Biochemist: The target is the RNA polymerase-binding transcription factor DksA from Buchnera aphidicola.

Target sequence: MEKEKNKKTSSLNVLSIAGLQPYQKKIDEEYMNKDQILHFYKILETWKTQLQDEINHTLLYIQDNATNFPDPIDRATQEEEFSLDLRNRDRSRKLIKKIEITLKKIKEKDFGYCNSCSVEIGIRRLEARPTADLCIDCKTLAEIREKQMTG

Starting minibinder: SEEEERRERLLKEMKREMRKAQQEMRRKLRAEARAAGEPPPPERPSKAEFRAMREAMLEYAEKNNAPISDFVAHNDRMLRMLA

The predicted pose of the binder on its target:
Amino acid sequence: MEKEKNKKTSSLNVLSIAGLQPYQKKIDEEYMNKDQILHFYKILETWKTQLQDEINHTLLYIQDNATNFPDPIDRATQEEEFSLDLRNRDRSRKLIKKIEITLKKIKEKDFGYCNSCSVEIGIRRLEARPTADLCIDCKTLAEIREKQMTG
Amino acid sequence: SEEEERRERLLKEMKREMRKAQQEMRRKLRAEARAAGEPPPPERPSKAEFRAMREAMLEYAEKNNAPISDFVAHNDRMLRMLA
Repeated sequence: MEKEKNKKTSSLNVLSIAGLQPYQKKIDEEYMNKDQILHFYKILETWKTQLQDEINHTLLYIQDNATNFPDPIDRATQEEEFSLDLRNRDRSRKLIKKIEITLKKIKEKDFGYCNSCSVEIGIRRLEARPTADLCIDCKTLAEIREKQMTG
Repeated sequence: SEEEERRERLLKEMKREMRKAQQEMRRKLRAEARAAGEPPPPERPSKAEFRAMREAMLEYAEKNNAPISDFVAHNDRMLRMLA
């Protein structure tokens, strides 16, 4: 239930970002065929481009505001907004790196499979979280182990 | 090193065999559901799929003398979790 309030970036609704409908499964089609891979390639590339554009826009905003608000009171308010924008920019950069890793998996024909158990992650889970690298069961197990602090 | 590259290659090949086994089992489960007039199996992997993957993993490792301990242990944990 995390919320993102800045700009247009949201990992929660990547289908909207890409302007795509949920994938329409065909009868007896194989997992991660050409159509499915193309679907996720479009999602990932569009999302990456949007994040890159957001980072560039933030940099221009930072330069422009630093020169346009010499008044100390206005500058203090702007510095709080600036600090929030920098954190969002940093988050966007981290997401871009995850997207690049995921796009590499598409190239290597490894996209869509759990890193731990090799099972299919699933189209619906990947539409919600296109950079997911664990199936829901392995994700649950990993979260339990993090709580226990076992090595 | 050359041994690390060989081990990585064997692991990739074993994962490919596991994926094939899951795909084959999922096809079987889909066919059984259609024959029974039932909806297709859920996207979440079933216990049968993990068992098929375990059998493929063990067969590949025996045939190729591949290191398997981490994958076997993890697969067993998943089977117990789904029980």

All the structures and binding outcomes here come from computation rather than measurement.

Round 1 is F50Y, in binder helix 2, where F50 rests against target C117 and V119. Is it predicted to strengthen or weaken binding?

Structural biologist: Neither; predicted binding stays about the same, so the start remains the running best. Y50 keeps V119 but leaves C117. Binder K12 gains salt bridges while R26 loses its bridge to target E120, so gains and losses may cancel.

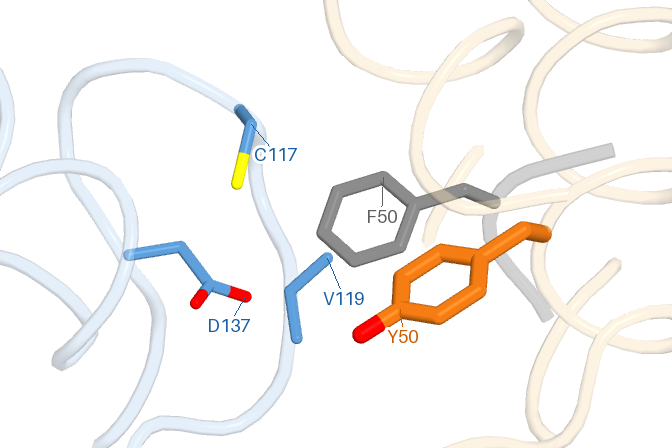
F50Y beside target C117, V119 and D137, with the old side chain gray, the new one orange and target residues blue. Dashes in these pictures mark polar contacts in a single prediction; the text counts only contacts that most of the models share.

Biochemist: Round 2 is E55A+M78I. E55 in helix 2 has no steady target contact, and M78 in helix 3 lies against target D137, C138 and L141. What is the predicted consequence?

Structural biologist: Greatly enhanced binding in the model, making this the running best. A55 also lacks a steady partner. I78 meets target C117 and D137, and binder M81 gains target T140. The shorter, branched isoleucine may fit this patch better, though this round alone cannot separate the changes.

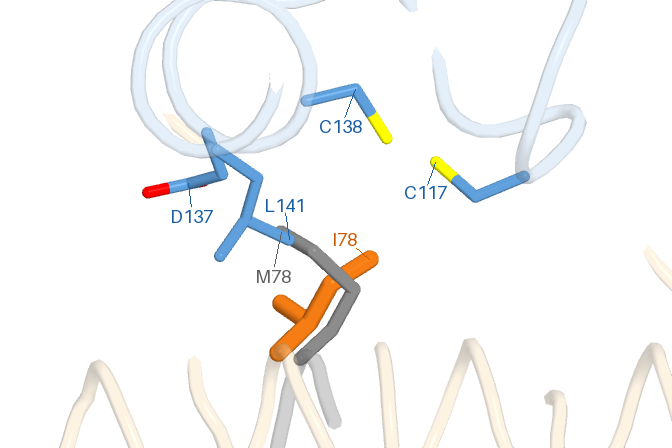
M78I with target C117, D137, C138 and L141.

Biochemist: Round 3 is Q22R+R44H. Q22 in helix 1 touches target V119 and E120 and hydrogen-bonds to the E120 backbone. Binder loop residue R44 touches target I136 and forms a salt bridge with D137. Is predicted binding worse than for the running best?

Structural biologist: Yes, far worse. R22 pairs with E120 and H44 hydrogen-bonds to D137, but the pose shifts. Binder R26 loses E120, and binder E43 loses its bond to the target I123 backbone. Competition between the arginines for E120, or loss of the D137 salt bridge, could be responsible.

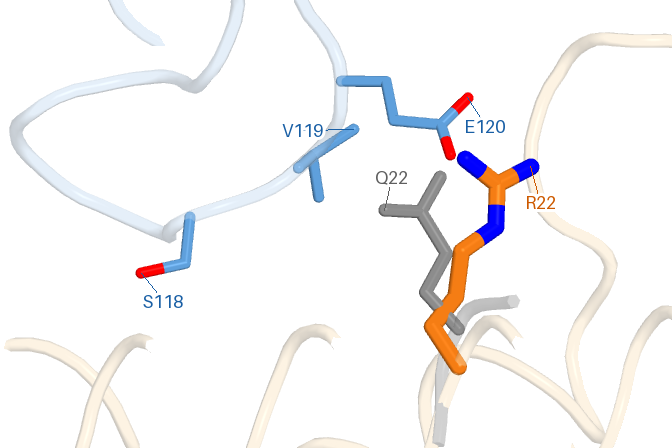
Q22R with target S118, V119 and E120.

Biochemist: Round 4 is Q22V alone, replacing that glutamine beside target V119 and E120. Does predicted binding strengthen or weaken?

Structural biologist: It weakens. V22 still touches both, but its side chain cannot hydrogen-bond to the backbone. Binder R26 also loses E120, and binder M53 leaves target S118 and V119. The glutamine's bond may hold this target loop in register with the binder.

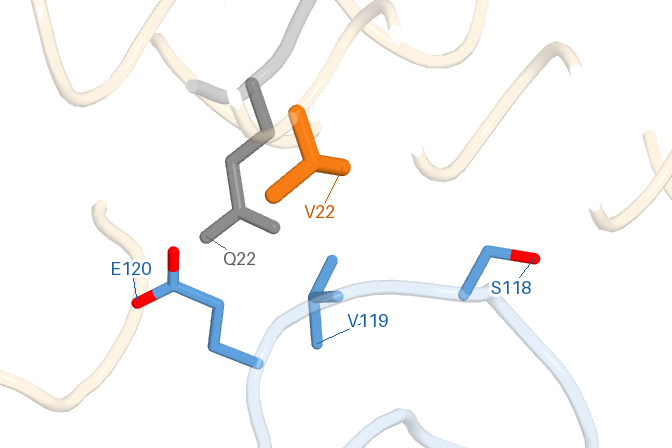
Q22V with target S118, V119 and E120.

Biochemist: Round 5 is I78M, restoring methionine where isoleucine meets target C117 and D137. How would you summarise the effect?

Structural biologist: Greatly reduced predicted binding, so I78 stays. M78 touches target D137 and C138, while binder R44 and M81 lose target I136 and T140, respectively. Since A55 is still present, this isolates position 78 as important. Isoleucine, being less flexible, probably helps nearby side chains settle against the target.

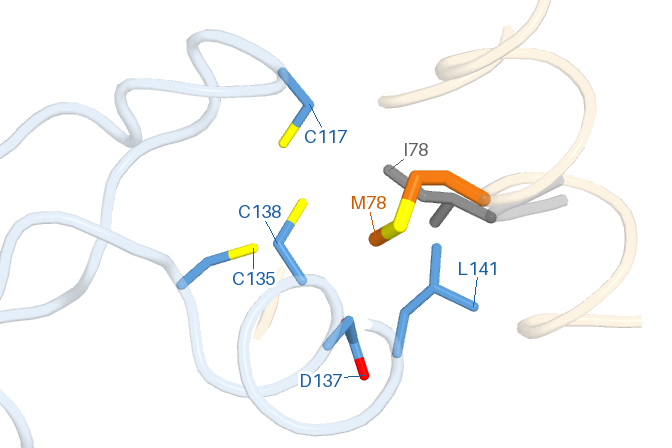
I78M with target C117, C135, D137, C138 and L141.

Biochemist: Round 6 is F50Y again, now alongside A55 and I78, with F50 still against target C117 and V119. Is this expected to be a worse binder?

Structural biologist: No, it is predicted to bind slightly better and becomes the running best. Y50 touches V119 and now hydrogen-bonds to target D137. That bond is absent in round 1, which suggests the hydroxyl helps only when its surroundings bring a partner within reach.

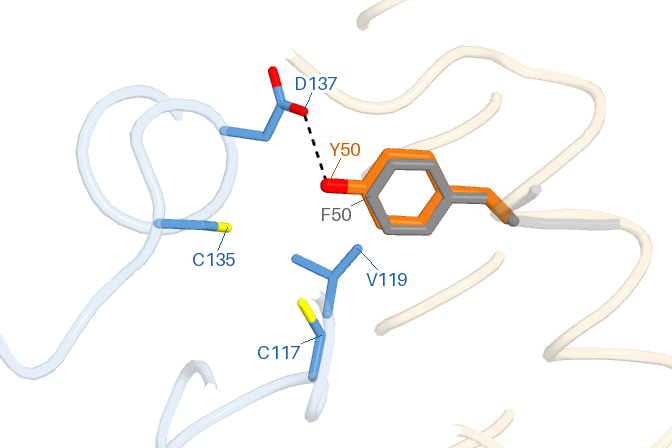
F50Y with target C117, V119, C135 and D137.

Biochemist: Round 7 is E43M+I78A. Binder loop residue E43 pairs with target K25, lies along G122, I123 and R124, and hydrogen-bonds to the backbone of the last two. I78 touches target C117 and D137. Stronger or weaker?

Structural biologist: Predicted binding is far weaker. The binder cannot be placed reliably, so there are no new contacts to interpret. Methionine lacks the carboxylate that suits lysine and backbone NH groups, and alanine removes most of isoleucine's bulk. Either loss, or both, could matter.

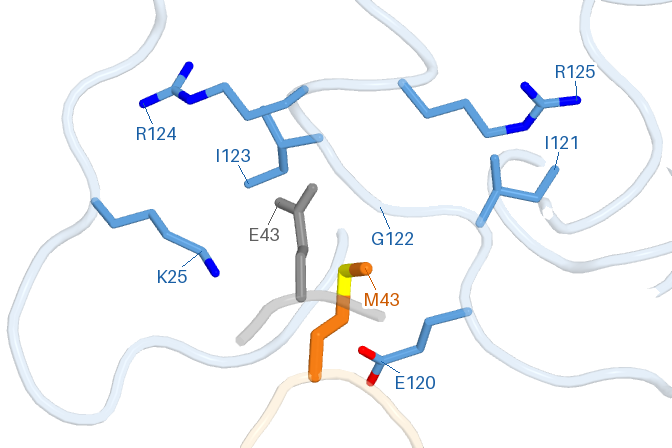
E43M with target K25, G122, I123 and R124.

Biochemist: Round 8 is Q22Y, putting a ring where glutamine touches target V119 and bonds to the E120 backbone. What happens to binding?

Structural biologist: It is predicted to fall sharply. Y22 touches both residues without the hydrogen bond. Along helix 1, Q23 trades target E30 for Y113, and binder R30 loses a salt bridge to target D28. The bulky ring may be nudging the helix out of position.

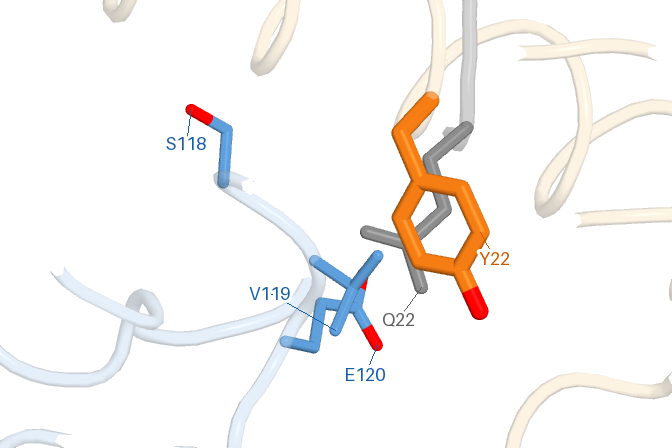
Q22Y with target S118, V119 and E120.

Biochemist: Round 9 is P45A+Y50M. Binder loop residue P45 touches target V119, as does Y50, which also bonds to target D137. Does this bind worse than the running best?

Structural biologist: No, predicted binding is about the same, and the pair is not kept. Both new residues touch V119. The D137 bond disappears, and binder I78 moves from target C117 toward C138 and L141. Nonpolar cover over V119 may matter more than which side chains supply it.

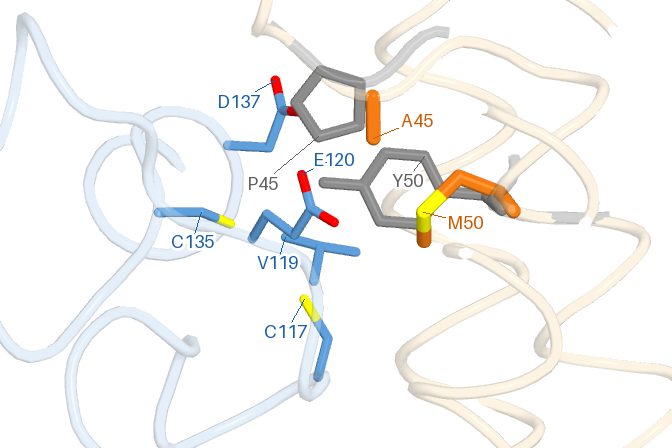
P45A+Y50M with target C117, V119, E120, C135 and D137.

Biochemist: Round 10 is Q22F+R44I. Q22 bonds to the target E120 backbone, while R44 touches target I136 and pairs with D137. Which way does the prediction go?

Structural biologist: Toward far weaker binding. F22 lies against target V119 and E120, and I44 against I136, but both polar links are gone. Helix 1 contacts rearrange as with Q22Y, so the ring is a plausible cause, although its effect cannot be separated from that of R44I.

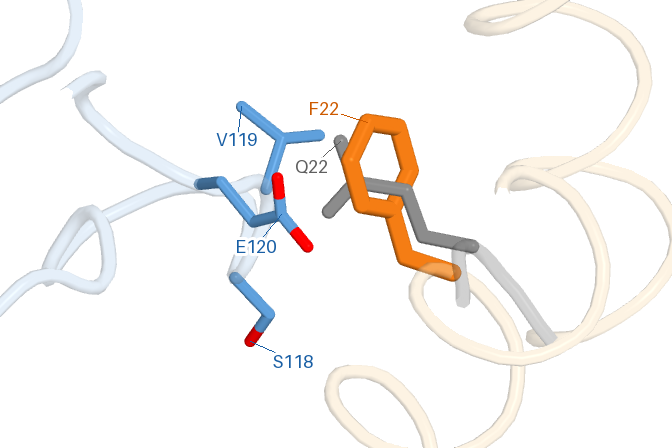
Q22F with target S118, V119 and E120.

Biochemist: Round 11 is R27D+H74N. R27 in helix 1 forms a salt bridge with target E30, and H74 in helix 3 rests on target S116, C117 and C138. What is the consequence?

Structural biologist: Essentially unaltered predicted binding, so the running best stands. D27 sits near the like charge of target D28, whereas N74 hydrogen-bonds to the side chain and backbone of S116. Those bonds, and a new bridge from binder K15 to target D110, may offset the repulsion.

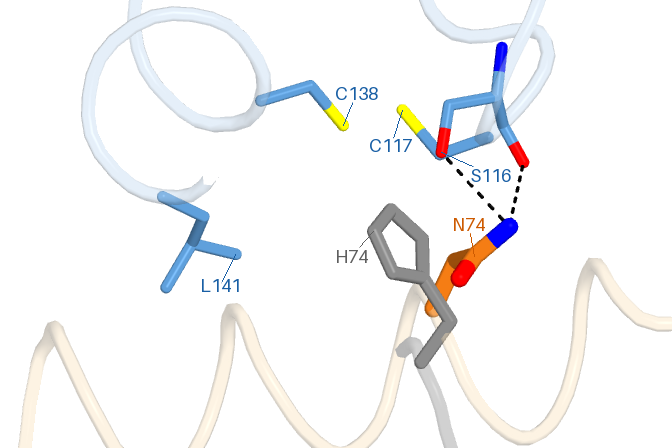
H74N with target S116, C117, C138 and L141.

Biochemist: Round 12 is P45Y, at the proline touching target V119. Is the binder any worse for it?

Structural biologist: No, it is predicted to bind about as well, and the change is not carried forward. Y45 touches target V119 and E120 and bonds to the E120 backbone. Binder Q22 gives up that bond for one to the target S118 backbone, which looks like an even exchange.

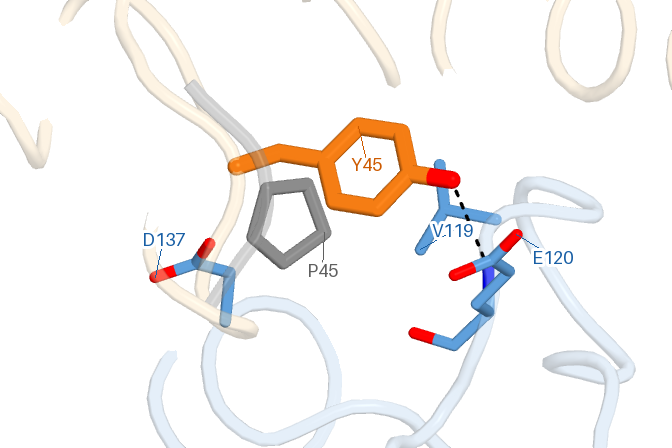
P45Y with target V119, E120 and D137.

Biochemist: Round 13 is Q23A+P45A. Q23 in helix 1 touches and hydrogen-bonds to target E30, and P45 sits on target V119. Is binding predicted to strengthen or weaken?

Structural biologist: To strengthen slightly, and this becomes the running best. A23 only grazes target E120, while A45 keeps V119. The contacts do not explain the gain, and neither change can take the credit alone.

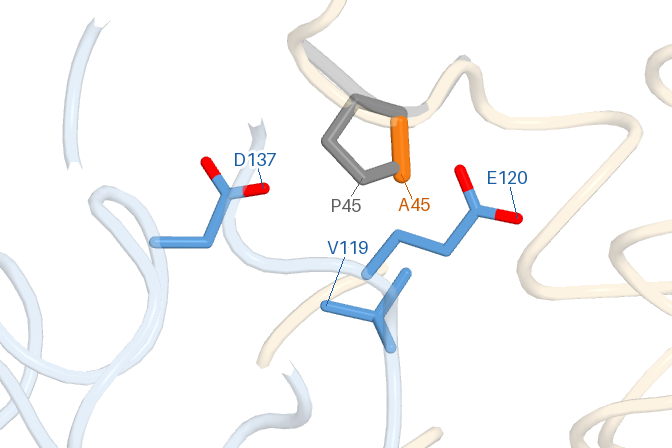
P45A with target V119, E120 and D137.

Biochemist: Round 14 is I78M on this new background, where I78 still meets target C117 and D137. What is the effect here?

Structural biologist: Reduced predicted binding. M78 touches only target C138, binder Y50 loses its bond to D137, and binder R44 leaves target I136. As in round 5, isoleucine seems to support contacts beyond its own.

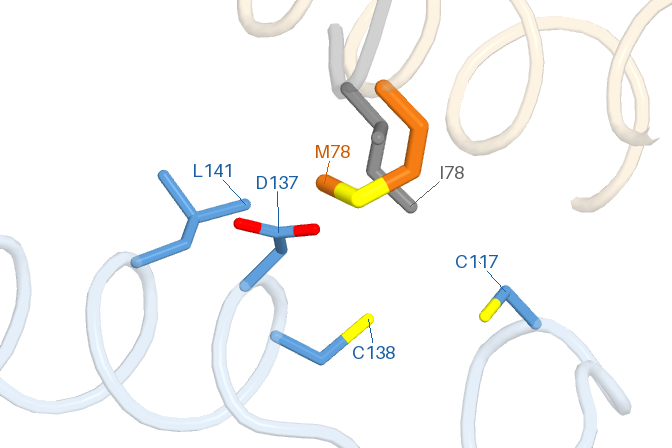
I78M with target C117, D137, C138 and L141.

Biochemist: Round 15 is R27K+Y50M. R27 pairs with target E30, and Y50 covers target V119 and bonds to D137. Does this fall behind the running best?

Structural biologist: No, modelled binding is about level, and neither change is kept. K27 has no steady partner, and M50 retains only V119. This suggests that the E30 bridge is dispensable and, again, that methionine can supply much of the packing at position 50.

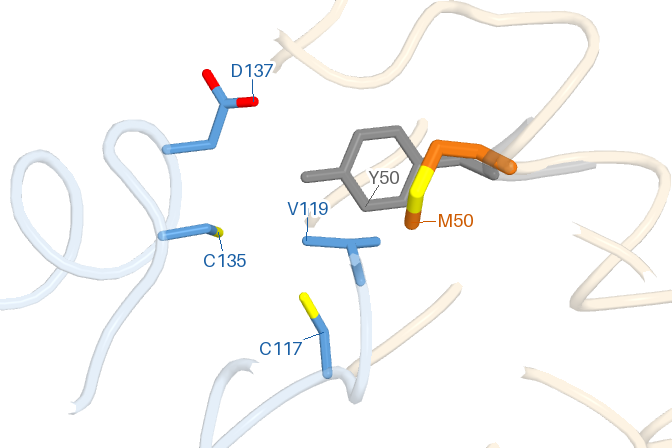
Y50M with target C117, V119, C135 and D137.

Biochemist: Round 16 is Q22L+R27A, replacing the glutamine bonded to the target E120 backbone and the arginine paired with target E30. Stronger or weaker in the prediction?

Structural biologist: Weaker. L22 touches only target V119, A27 makes no lasting contact, and binder M53 loses V119. Other variants lose the E30 bridge at little cost, so position 22 is the likelier cause, though it is not isolated here.

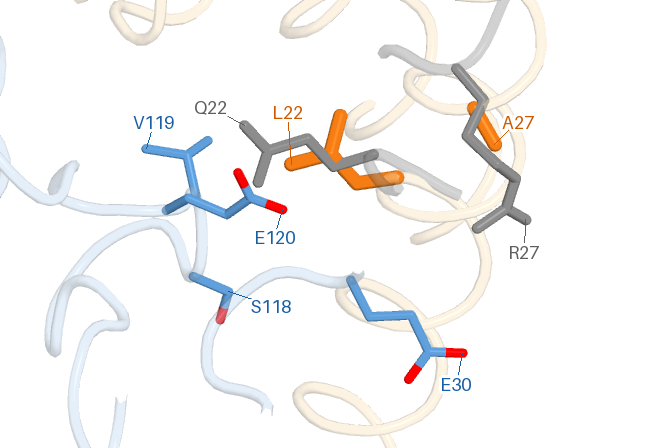
Q22L+R27A with target E30, S118, V119 and E120.

Biochemist: Round 17 is R30I+R77I. R30 in helix 1 just brushes target D28 and E29, and R77 in helix 3 lies near the like charge of target R145. How does binding respond?

Structural biologist: It is predicted to stay much the same, so the running best holds. I30 has no steady contact, and I77 rests on target L141. Relief of the repulsion may be balanced by losses elsewhere, including the bridge from binder R27 to target E30.

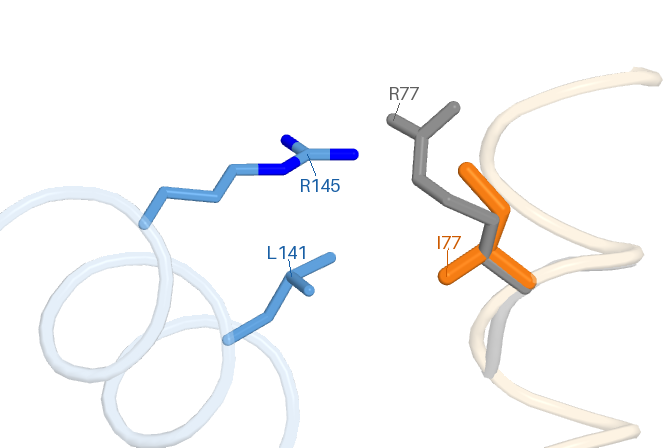
R77I with target L141 and R145.

Biochemist: Round 18 is A23R+Y50A. A23 scarcely reaches target E120, while Y50 covers target V119 and bonds to D137. Is this a worse binder than the running best?

Structural biologist: Yes, it is predicted to bind far worse. R23 touches target E30, but A50 has no steady contact, and binder Q22 also leaves V119. Since variants with M50 hold up, lost bulk over V119 is a likely reason, though A23R may contribute.

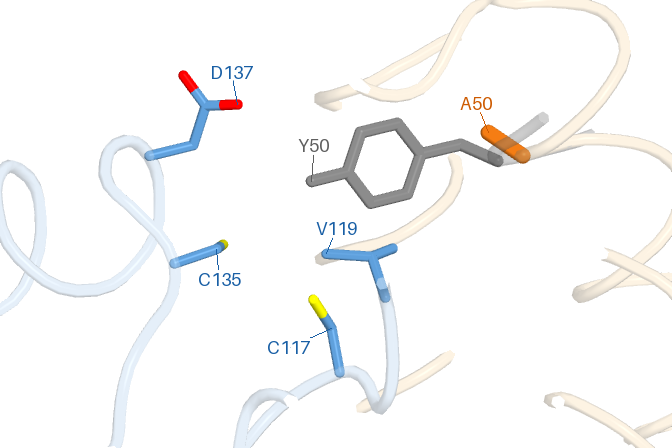
Y50A with target C117, V119, C135 and D137.

Biochemist: Which design is best overall?

Structural biologist: The one from round 13, carrying Q23A+P45A+F50Y+E55A+M78I. It is predicted to bind far better than the start, and its interface is modelled with confidence.

Its sequence is: SEEEERRERLLKEMKREMRKAQAEMRRKLRAEARAAGEPPPPERASKAEYRAMRAAMLEYAEKNNAPISDFVAHNDRILRMLA

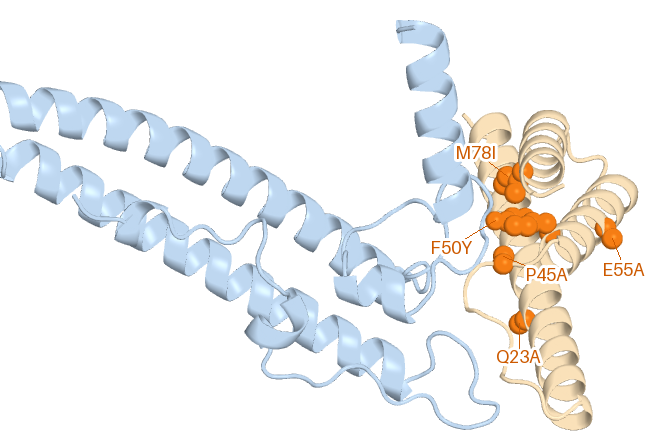
The whole final complex, with the target pale blue, the binder pale orange and side chains that differ from the start as orange spheres.

Biochemist: So what does this target want from a binder?

Structural biologist: The predictions favor close packing around target C117 and V119, with polar links to E120 and D137. The clearest preferences on the binder are isoleucine over methionine at 78, and glutamine at 22, where it can bond to the target backbone. Position 50 appears to need a large side chain over V119, with tyrosine slightly ahead of phenylalanine when it reaches D137.

They also favor keeping binder E43 against target K25 and the I123 and R124 backbone, and binder R44 against D137, although that evidence comes only from paired changes. Binder positions 27, 30, 45, 74 and 77 look more tolerant. The things to avoid are nonpolar or aromatic residues at 22, methionine at 78 and, less certainly, alanine at 50 or 78 and loss of the charges at 43 and 44.